Q: What is the target, and where does the binder sit?

The target sequence is: MNRKQRIKEIANHIVKLNLTYPTRVGVSGITASGKTTFANELAEEIKKRGLPVTRASIDDFHNPRVIRYAKGKESERGYYEDAHDYTAFKERLLMPLGPNGNLQYETISHNLITDMPVHNEPLLATQNMILIVDGTFLLKKDVAYLFDYKIFVDTNFEIARKRGAKRETEAFGSYEEAEKMFLNRYHAACKMYIDEHNPKECANVIFKNSDLGNPEVIFHERA

The starting minibinder, 63 residues long, is: MIEDLSPEERRRLFAALAARHNRAARSPDGSPRVRAAARRMMRRLAAIDPEVRELYRMMPAFE

Here is the predicted structure of the unmutated complex.
Amino acid sequence: MNRKQRIKEIANHIVKLNLTYPTRVGVSGITASGKTTFANELAEEIKKRGLPVTRASIDDFHNPRVIRYAKGKESERGYYEDAHDYTAFKERLLMPLGPNGNLQYETISHNLITDMPVHNEPLLATQNMILIVDGTFLLKKDVAYLFDYKIFVDTNFEIARKRGAKRETEAFGSYEEAEKMFLNRYHAACKMYIDEHNPKECANVIFKNSDLGNPEVIFHERA
Amino acid sequence: MIEDLSPEERRRLFAALAARHNRAARSPDGSPRVRAAARRMMRRLAAIDPEVRELYRMMPAFE
């Protein structure tokens, strides 16, 4: 079964929700799972159906450096707990698009490079807009309830690590150094996330992405 | 070449690439070609500049 057909199945489930307010879709997965590529493919499929689609990422909602590094720059727990500003993410993006929201939303709260807050003019959504947000730790229990449809992109840790380390070899100076970063920081934090929040259990769908050409889809009746 | 840029010029270029990546990510289709091109250049800067490397390791999810 091809990748396009699996993505169309998931898009069918999202469109059938037919909410009277924007539909907020969350796409989670471990670092280098392919979640961003999947989110883009899903957005393209839904856009082809004539619906308004907005893409966002939790990575535009970082905390200031002083908060991010409070447990140490190398701390995997600091990365897991302190990288992102979940208050801004909920209040500026998710809640305004929810059932009682005013449709005025923002897709960025912090500039990671300047380490300064961002205060852009809010965007205005229509009631039929589909929001597709990707992020590693999106299905933490205190955030997950705000999504109307939740997707976990499930890639085996070893496969994700090898893919990620190969891709990041140049940036980190060697495959070995990139692999150490995945093991000791990125995936160490992801294991904390999975252990503490069990994101597969709350997902409406699991997209098994270890074999990119032959993904599998598991639909959960209750999420 | 990026090796000929000063550290300040490299940080400014990195910031511009990150901004381009973020704007492209917010488009309806996610603009995957634009984002991939920006990310490739950010990796090249990180390879030669330790301060850029530090910023890069905190950037958006690696797919």

A: The target is uridine kinase from Bacillales. The site spans helices and loops, with a nonpolar patch at Ile113, another around Ala171 and Phe172, a basic region around Arg68 and Arg185, and backbone groups along Thr31 to Thr37. All structures and binding effects here are computed rather than measured.

Q: How is binding affected by R57Y?

A: Hardly at all, in the prediction. Tyrosine gives up arginine's salt bridge to target Glu74 but still lies against Phe172 and Met181 and keeps the backbone hydrogen bond to Tyr186. The start remains the working design.

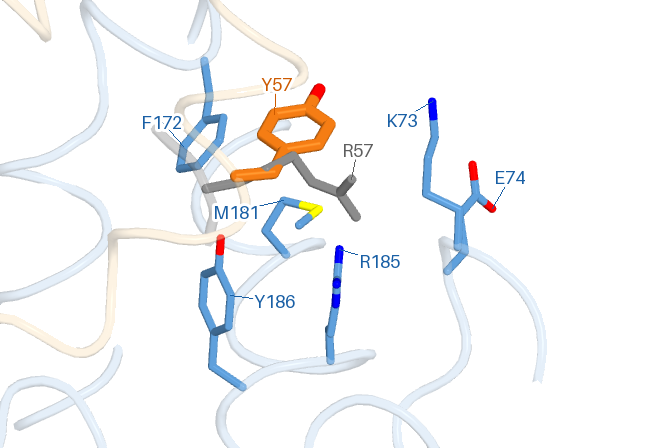
R57Y, with the old side chain gray, the new one orange, and target residues including Glu74, Phe172 and Met181 blue. In every panel, a dashed line is a polar contact in that particular model; a bond that most other predictions lack is treated as absent in the text.

Q: Does A61G make a better or a worse binder?

A: Neither; predicted binding stays comparable. This loop position hydrogen-bonds to target Asp59 through its backbone, which glycine does too. Alanine stays.

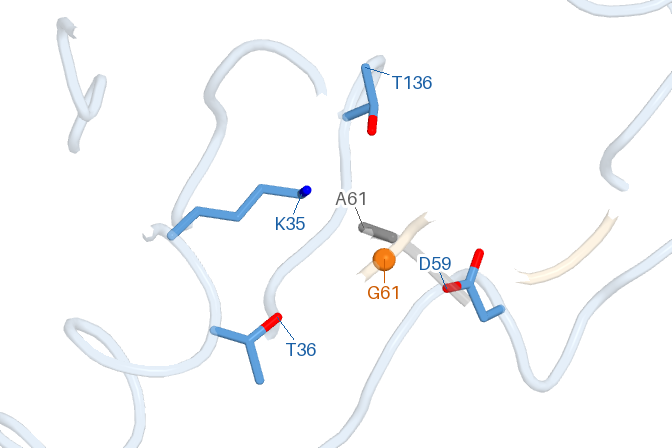
A61G beside target Lys35, Thr36 and Asp59.

Q: Are F14I and E63D together expected to enhance or reduce affinity?

A: They are expected to do neither. Binder Ile14 loses phenylalanine's contact with target Ile113, while the shorter Asp63 still engages the target backbone around Lys35 and pairs with Arg167. The pair is set aside.

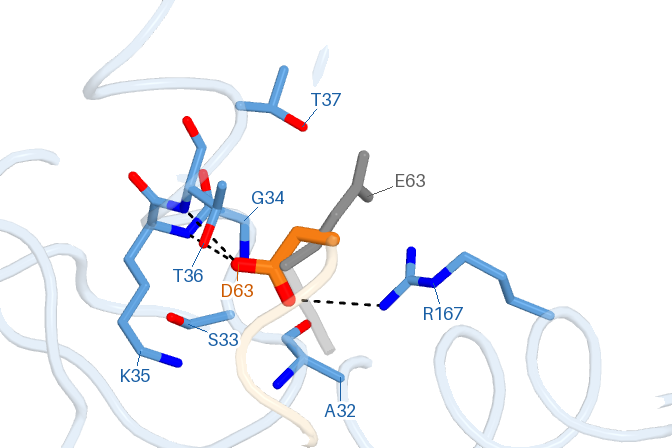
E63D among target Ala32 to Thr37 and Arg167.

Q: How does R11F affect binding?

A: Positively, by prediction. In the binder's first helix, Arg11 has no steady partner, whereas phenylalanine rests against target Ile113, plausibly burying more of that nonpolar patch. This becomes the working design.

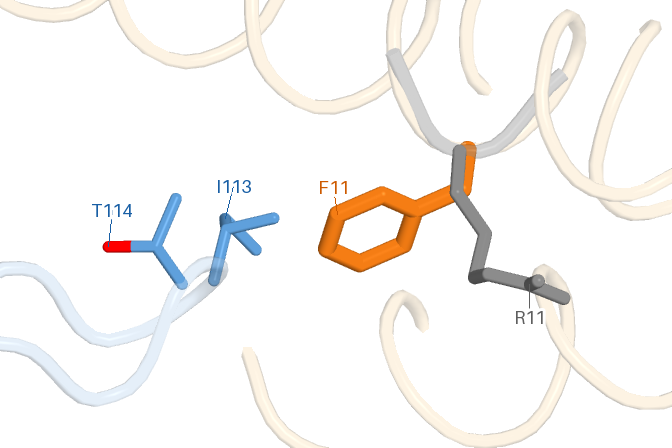
R11F near target Ile113 and Thr114.

Q: Is the binder better or worse with M58D?

A: Better, as modelled. In the binder's third helix, Met58 lies against target Tyr69, Lys73 and Arg185. Aspartate forms salt bridges with Arg68 and Arg185 and hydrogen-bonds to Tyr69, so its charge appears to suit these basic surroundings. It joins R11F in the working design.

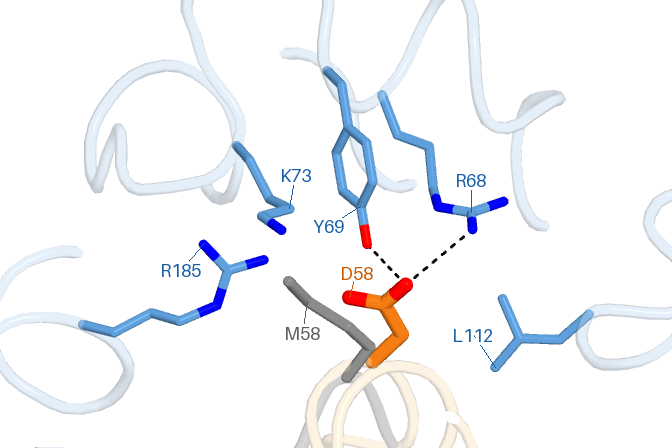
M58D among target Arg68, Tyr69 and Arg185.

Q: Should A18K raise or lower affinity?

A: Neither is expected. Lysine touches target Ile113 as alanine does, and new polar contacts elsewhere bring no clear benefit. Alanine stays.

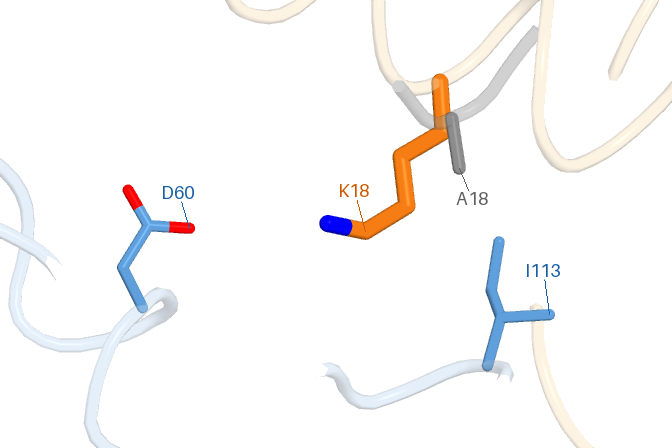
A18K near target Asp60 and Ile113.

Q: What does R35H do to binding?

A: Little, in the prediction. Binder Arg35 only grazes target Thr36 and Asn40, so there is probably little to lose when histidine finds no steady partner. It is not kept.

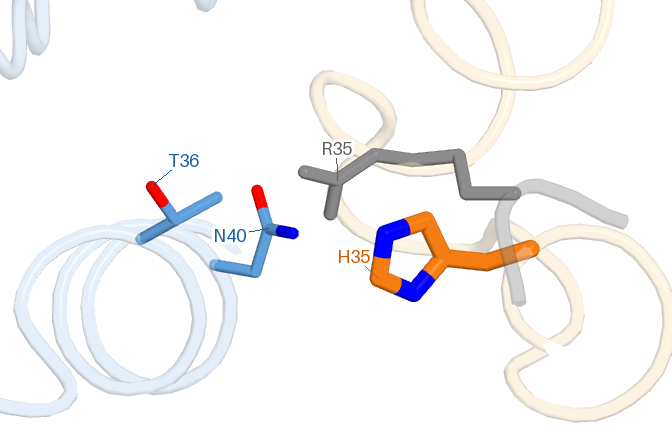
R35H near target Thr36 and Asn40.

Q: Does A46M give a better or a worse binder?

A: A far worse one, as computed. Both residues meet target Ala171, but with methionine, binder Tyr56 loses contact with Ala171 and binder Arg57 with target Phe172. The extra bulk may push these surfaces apart, and alanine stays.

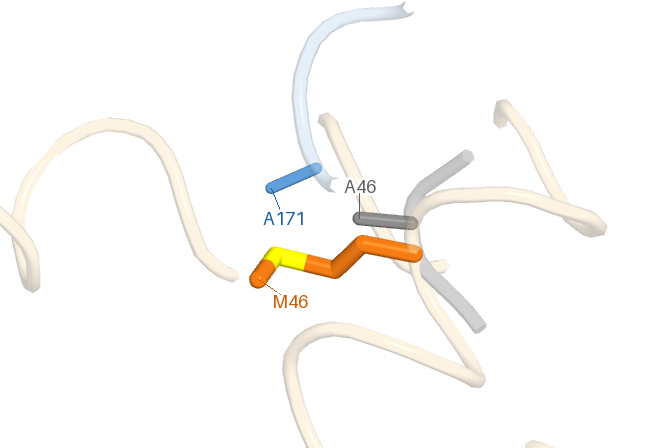
A46M facing target Ala171.

Q: Would Y56H with E63L enhance or reduce affinity?

A: A reduction is expected. Binder His56 keeps the hydrogen bond to target Glu168 and contact with Phe172, but no longer packs against Glu168 or Ala171. Binder Leu63 loses the hydrogen bonds to target Ser33, Gly34 and Thr37. Either substitution could be responsible, and neither is kept.

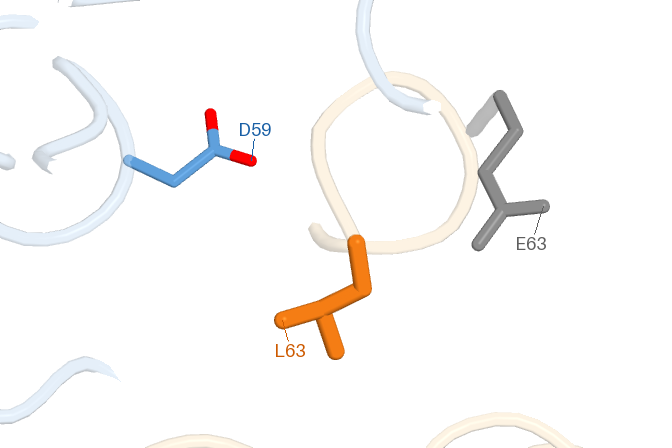
E63L near target Asp59, with the old binder laid onto the new pose.

Q: How is binding affected by Y56R?

A: Very negatively, by prediction. Arginine forms a salt bridge with target Glu168 but gives up tyrosine's packing against Glu168, Ala171 and Phe172, and sits near the positive Arg167. A charge pair apparently cannot replace the ring, so tyrosine stays.

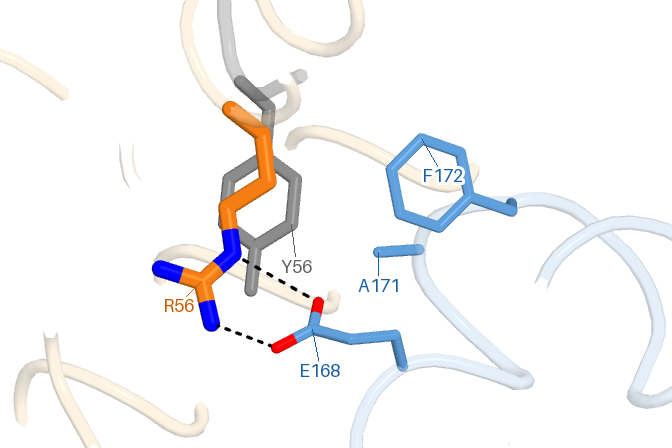
Y56R beside target Glu168, Ala171 and Phe172.

Q: And is Y56V better or worse?

A: Far worse, as modelled. Valine only brushes target Ala171 and loses Glu168 and Phe172. Being nonpolar seems insufficient without tyrosine's reach and hydroxyl. The working design is unchanged.

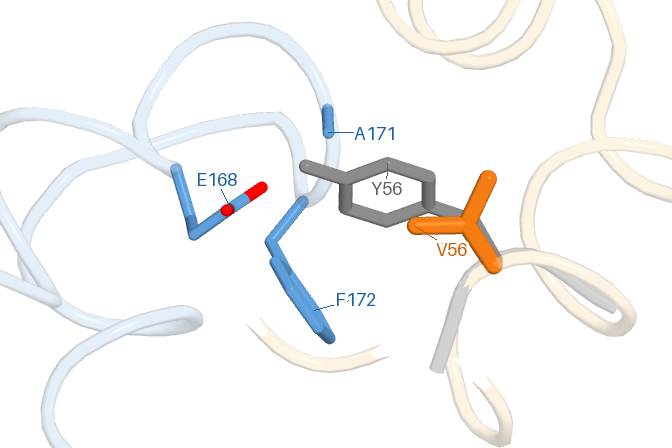
Y56V beside target Glu168, Ala171 and Phe172.

Q: Is combining A61G and E63D expected to enhance or reduce affinity?

A: It is expected to enhance it. Binder Gly61 loses the hydrogen bond to target Asp59, while binder Asp63 keeps glutamate's hydrogen bonds and adds others to the backbone of target Thr36 and Thr37. Glycine's flexibility may help the shorter acid settle there. Neither substitution helps in the earlier designs containing it, and neither is isolated on this background, so the credit cannot be divided. Both enter the working design.

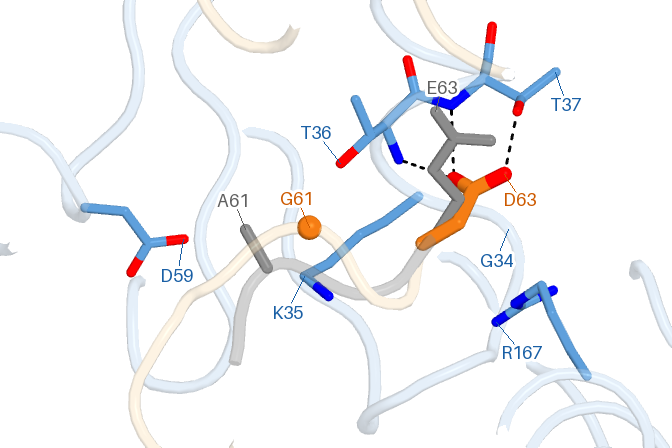
A61G and E63D near target Gly34 to Thr37, Asp59 and Arg167.

Q: How does binding respond to R57H?

A: Negatively, in the prediction. Histidine keeps contact with target Phe172, Met181 and Tyr186 but loses the Glu74 salt bridge and a hydrogen bond to the Lys73 backbone. Tyrosine also lacks these and is tolerated in the starting design, so the contacts do not fully explain the drop. Arginine stays.

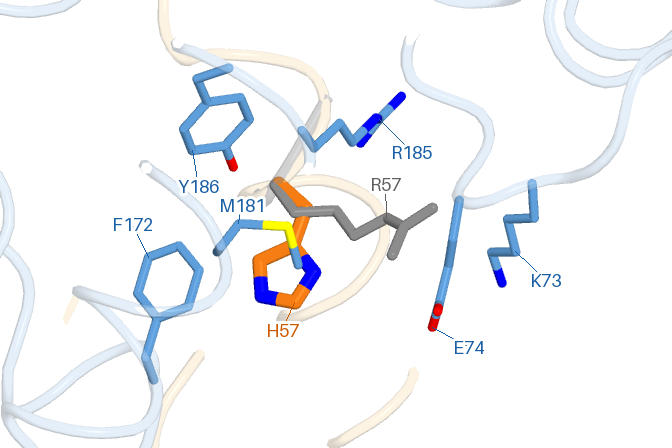
R57H among target Lys73, Glu74, Phe172 and Met181.

Q: Does F62W make the binder better or worse?

A: Neither; computed binding is comparable. Binder Phe62 nestles against target Thr31, Glu168 and Tyr186, whereas tryptophan only skims Thr36, Asp59 and Glu168. The contacts do not explain why this costs so little. Phenylalanine stays.

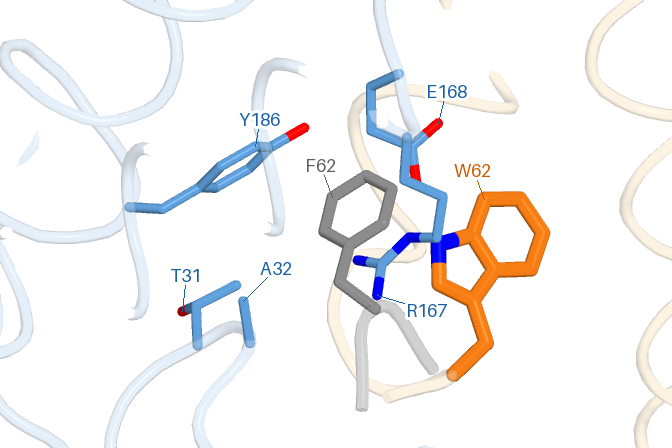
F62W near target Thr31, Glu168 and Tyr186.

Q: Should A25Q with F62Y raise or lower affinity?

A: Neither is expected. Binder Gln25 trades a backbone hydrogen bond to target Asn40 for contact with Thr36. Binder Tyr62 exchanges phenylalanine's contacts for hydrogen bonds to target Glu168 and Thr36. The trades may cancel, and neither is kept.

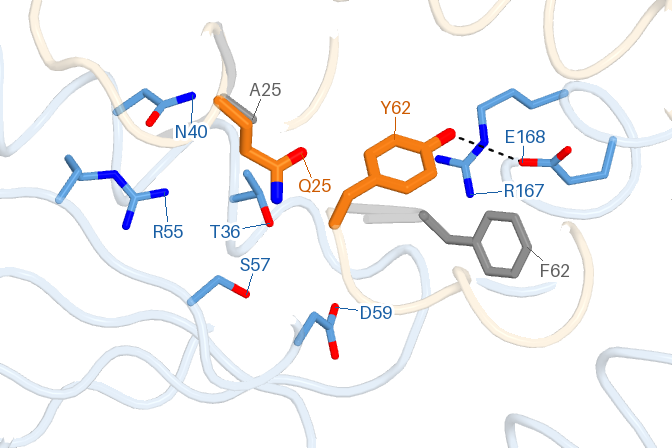
A25Q and F62Y near target Thr36, Asn40 and Glu168, with the old binder laid onto the new pose.

Q: How do L55Q and R57E together affect binding?

A: Not appreciably, by prediction. Binder position 55 stays at the fringe of the interface. Binder Glu57 pairs with target Lys73 instead of Glu74 and retains Phe172, Met181 and Tyr186, suggesting that either charge can find a partner here. The pair is not kept.

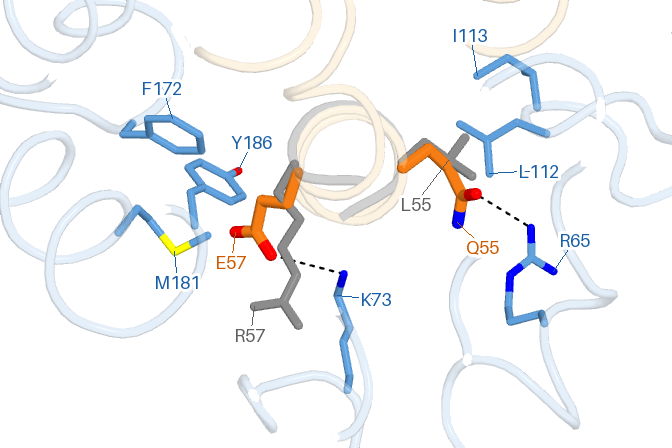
L55Q and R57E near target Arg65, Lys73, Ile113 and Phe172.

Q: Is the binder better or worse with R43L and A47T?

A: Far worse, as computed, and it can no longer be placed reliably. In the working design, Arg43 lies along target Arg167, Glu168 and Ala171 and hydrogen-bonds to the Arg167 backbone, while binder Ala47 meets target Glu170. Losing arginine's reach or crowding the alanine site could matter, but the new contacts are unknown. Both are dropped.

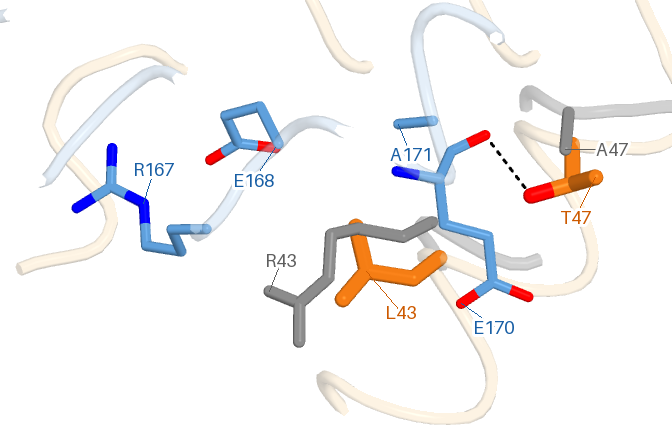
R43L and A47T near target Arg167, Glu168, Glu170 and Ala171.

Q: Is D58H expected to enhance or reduce affinity?

A: A large reduction is expected. Histidine touches target Tyr69, Lys73 and Arg185 but loses the salt bridges to Arg68 and Arg185 and the hydrogen bond to Tyr69. As with methionine, contact without negative charge seems to serve less well. Aspartate stays.

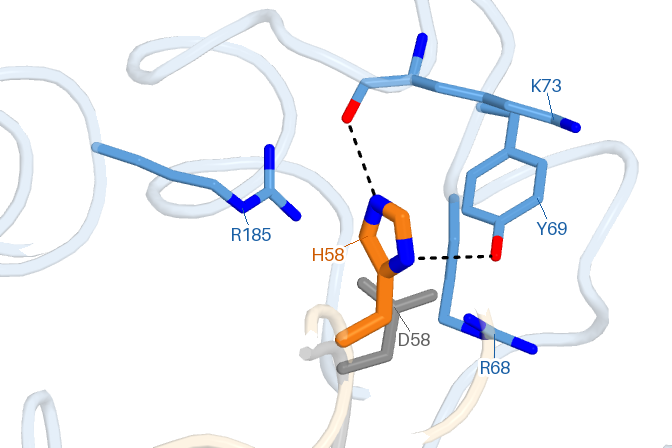
D58H among target Arg68, Tyr69, Lys73 and Arg185.

Q: Which design ranks best overall?

A: The one carrying R11F, M58D, A61G and E63D, predicted to bind far better than the start, with a confidently modelled interface.

Its sequence is: MIEDLSPEERFRLFAALAARHNRAARSPDGSPRVRAAARRMMRRLAAIDPEVRELYRDMPGFD

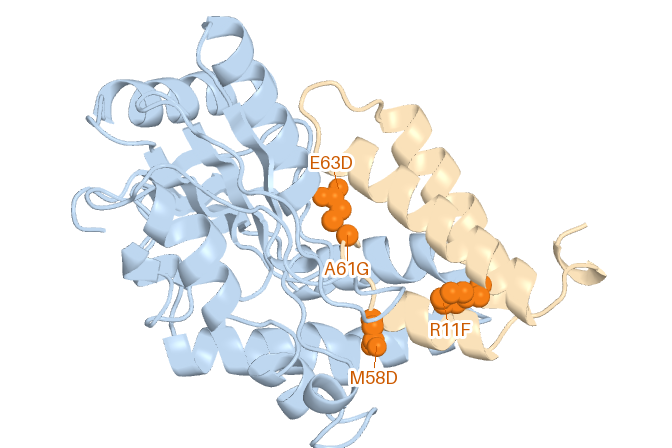
The final complex, with the target pale blue, the binder pale orange and the side chains that differ from the start as orange spheres.

Q: What does this target want from a binder?

A: The predictions favor an aromatic residue at binder position 11 against target Ile113, and aspartate at binder position 58 between target Arg68 and Arg185. At the binder's tail they favor Gly61 together with Asp63, the acid meeting the target backbone near Thr36 and Thr37. Along the target helix from Arg167 to Phe172, they favor the binder's Tyr56, with its ring and hydroxyl, a small residue at 46, and Arg43 with Ala47, which are assessed only as a pair.

Binder positions 18, 25, 35, 55 and 62 tolerate the substitutions tried, and 57 accepts some, though not histidine. The predictions argue against bulk at 46, losing the ring at 56, and removing the negative charge at 58.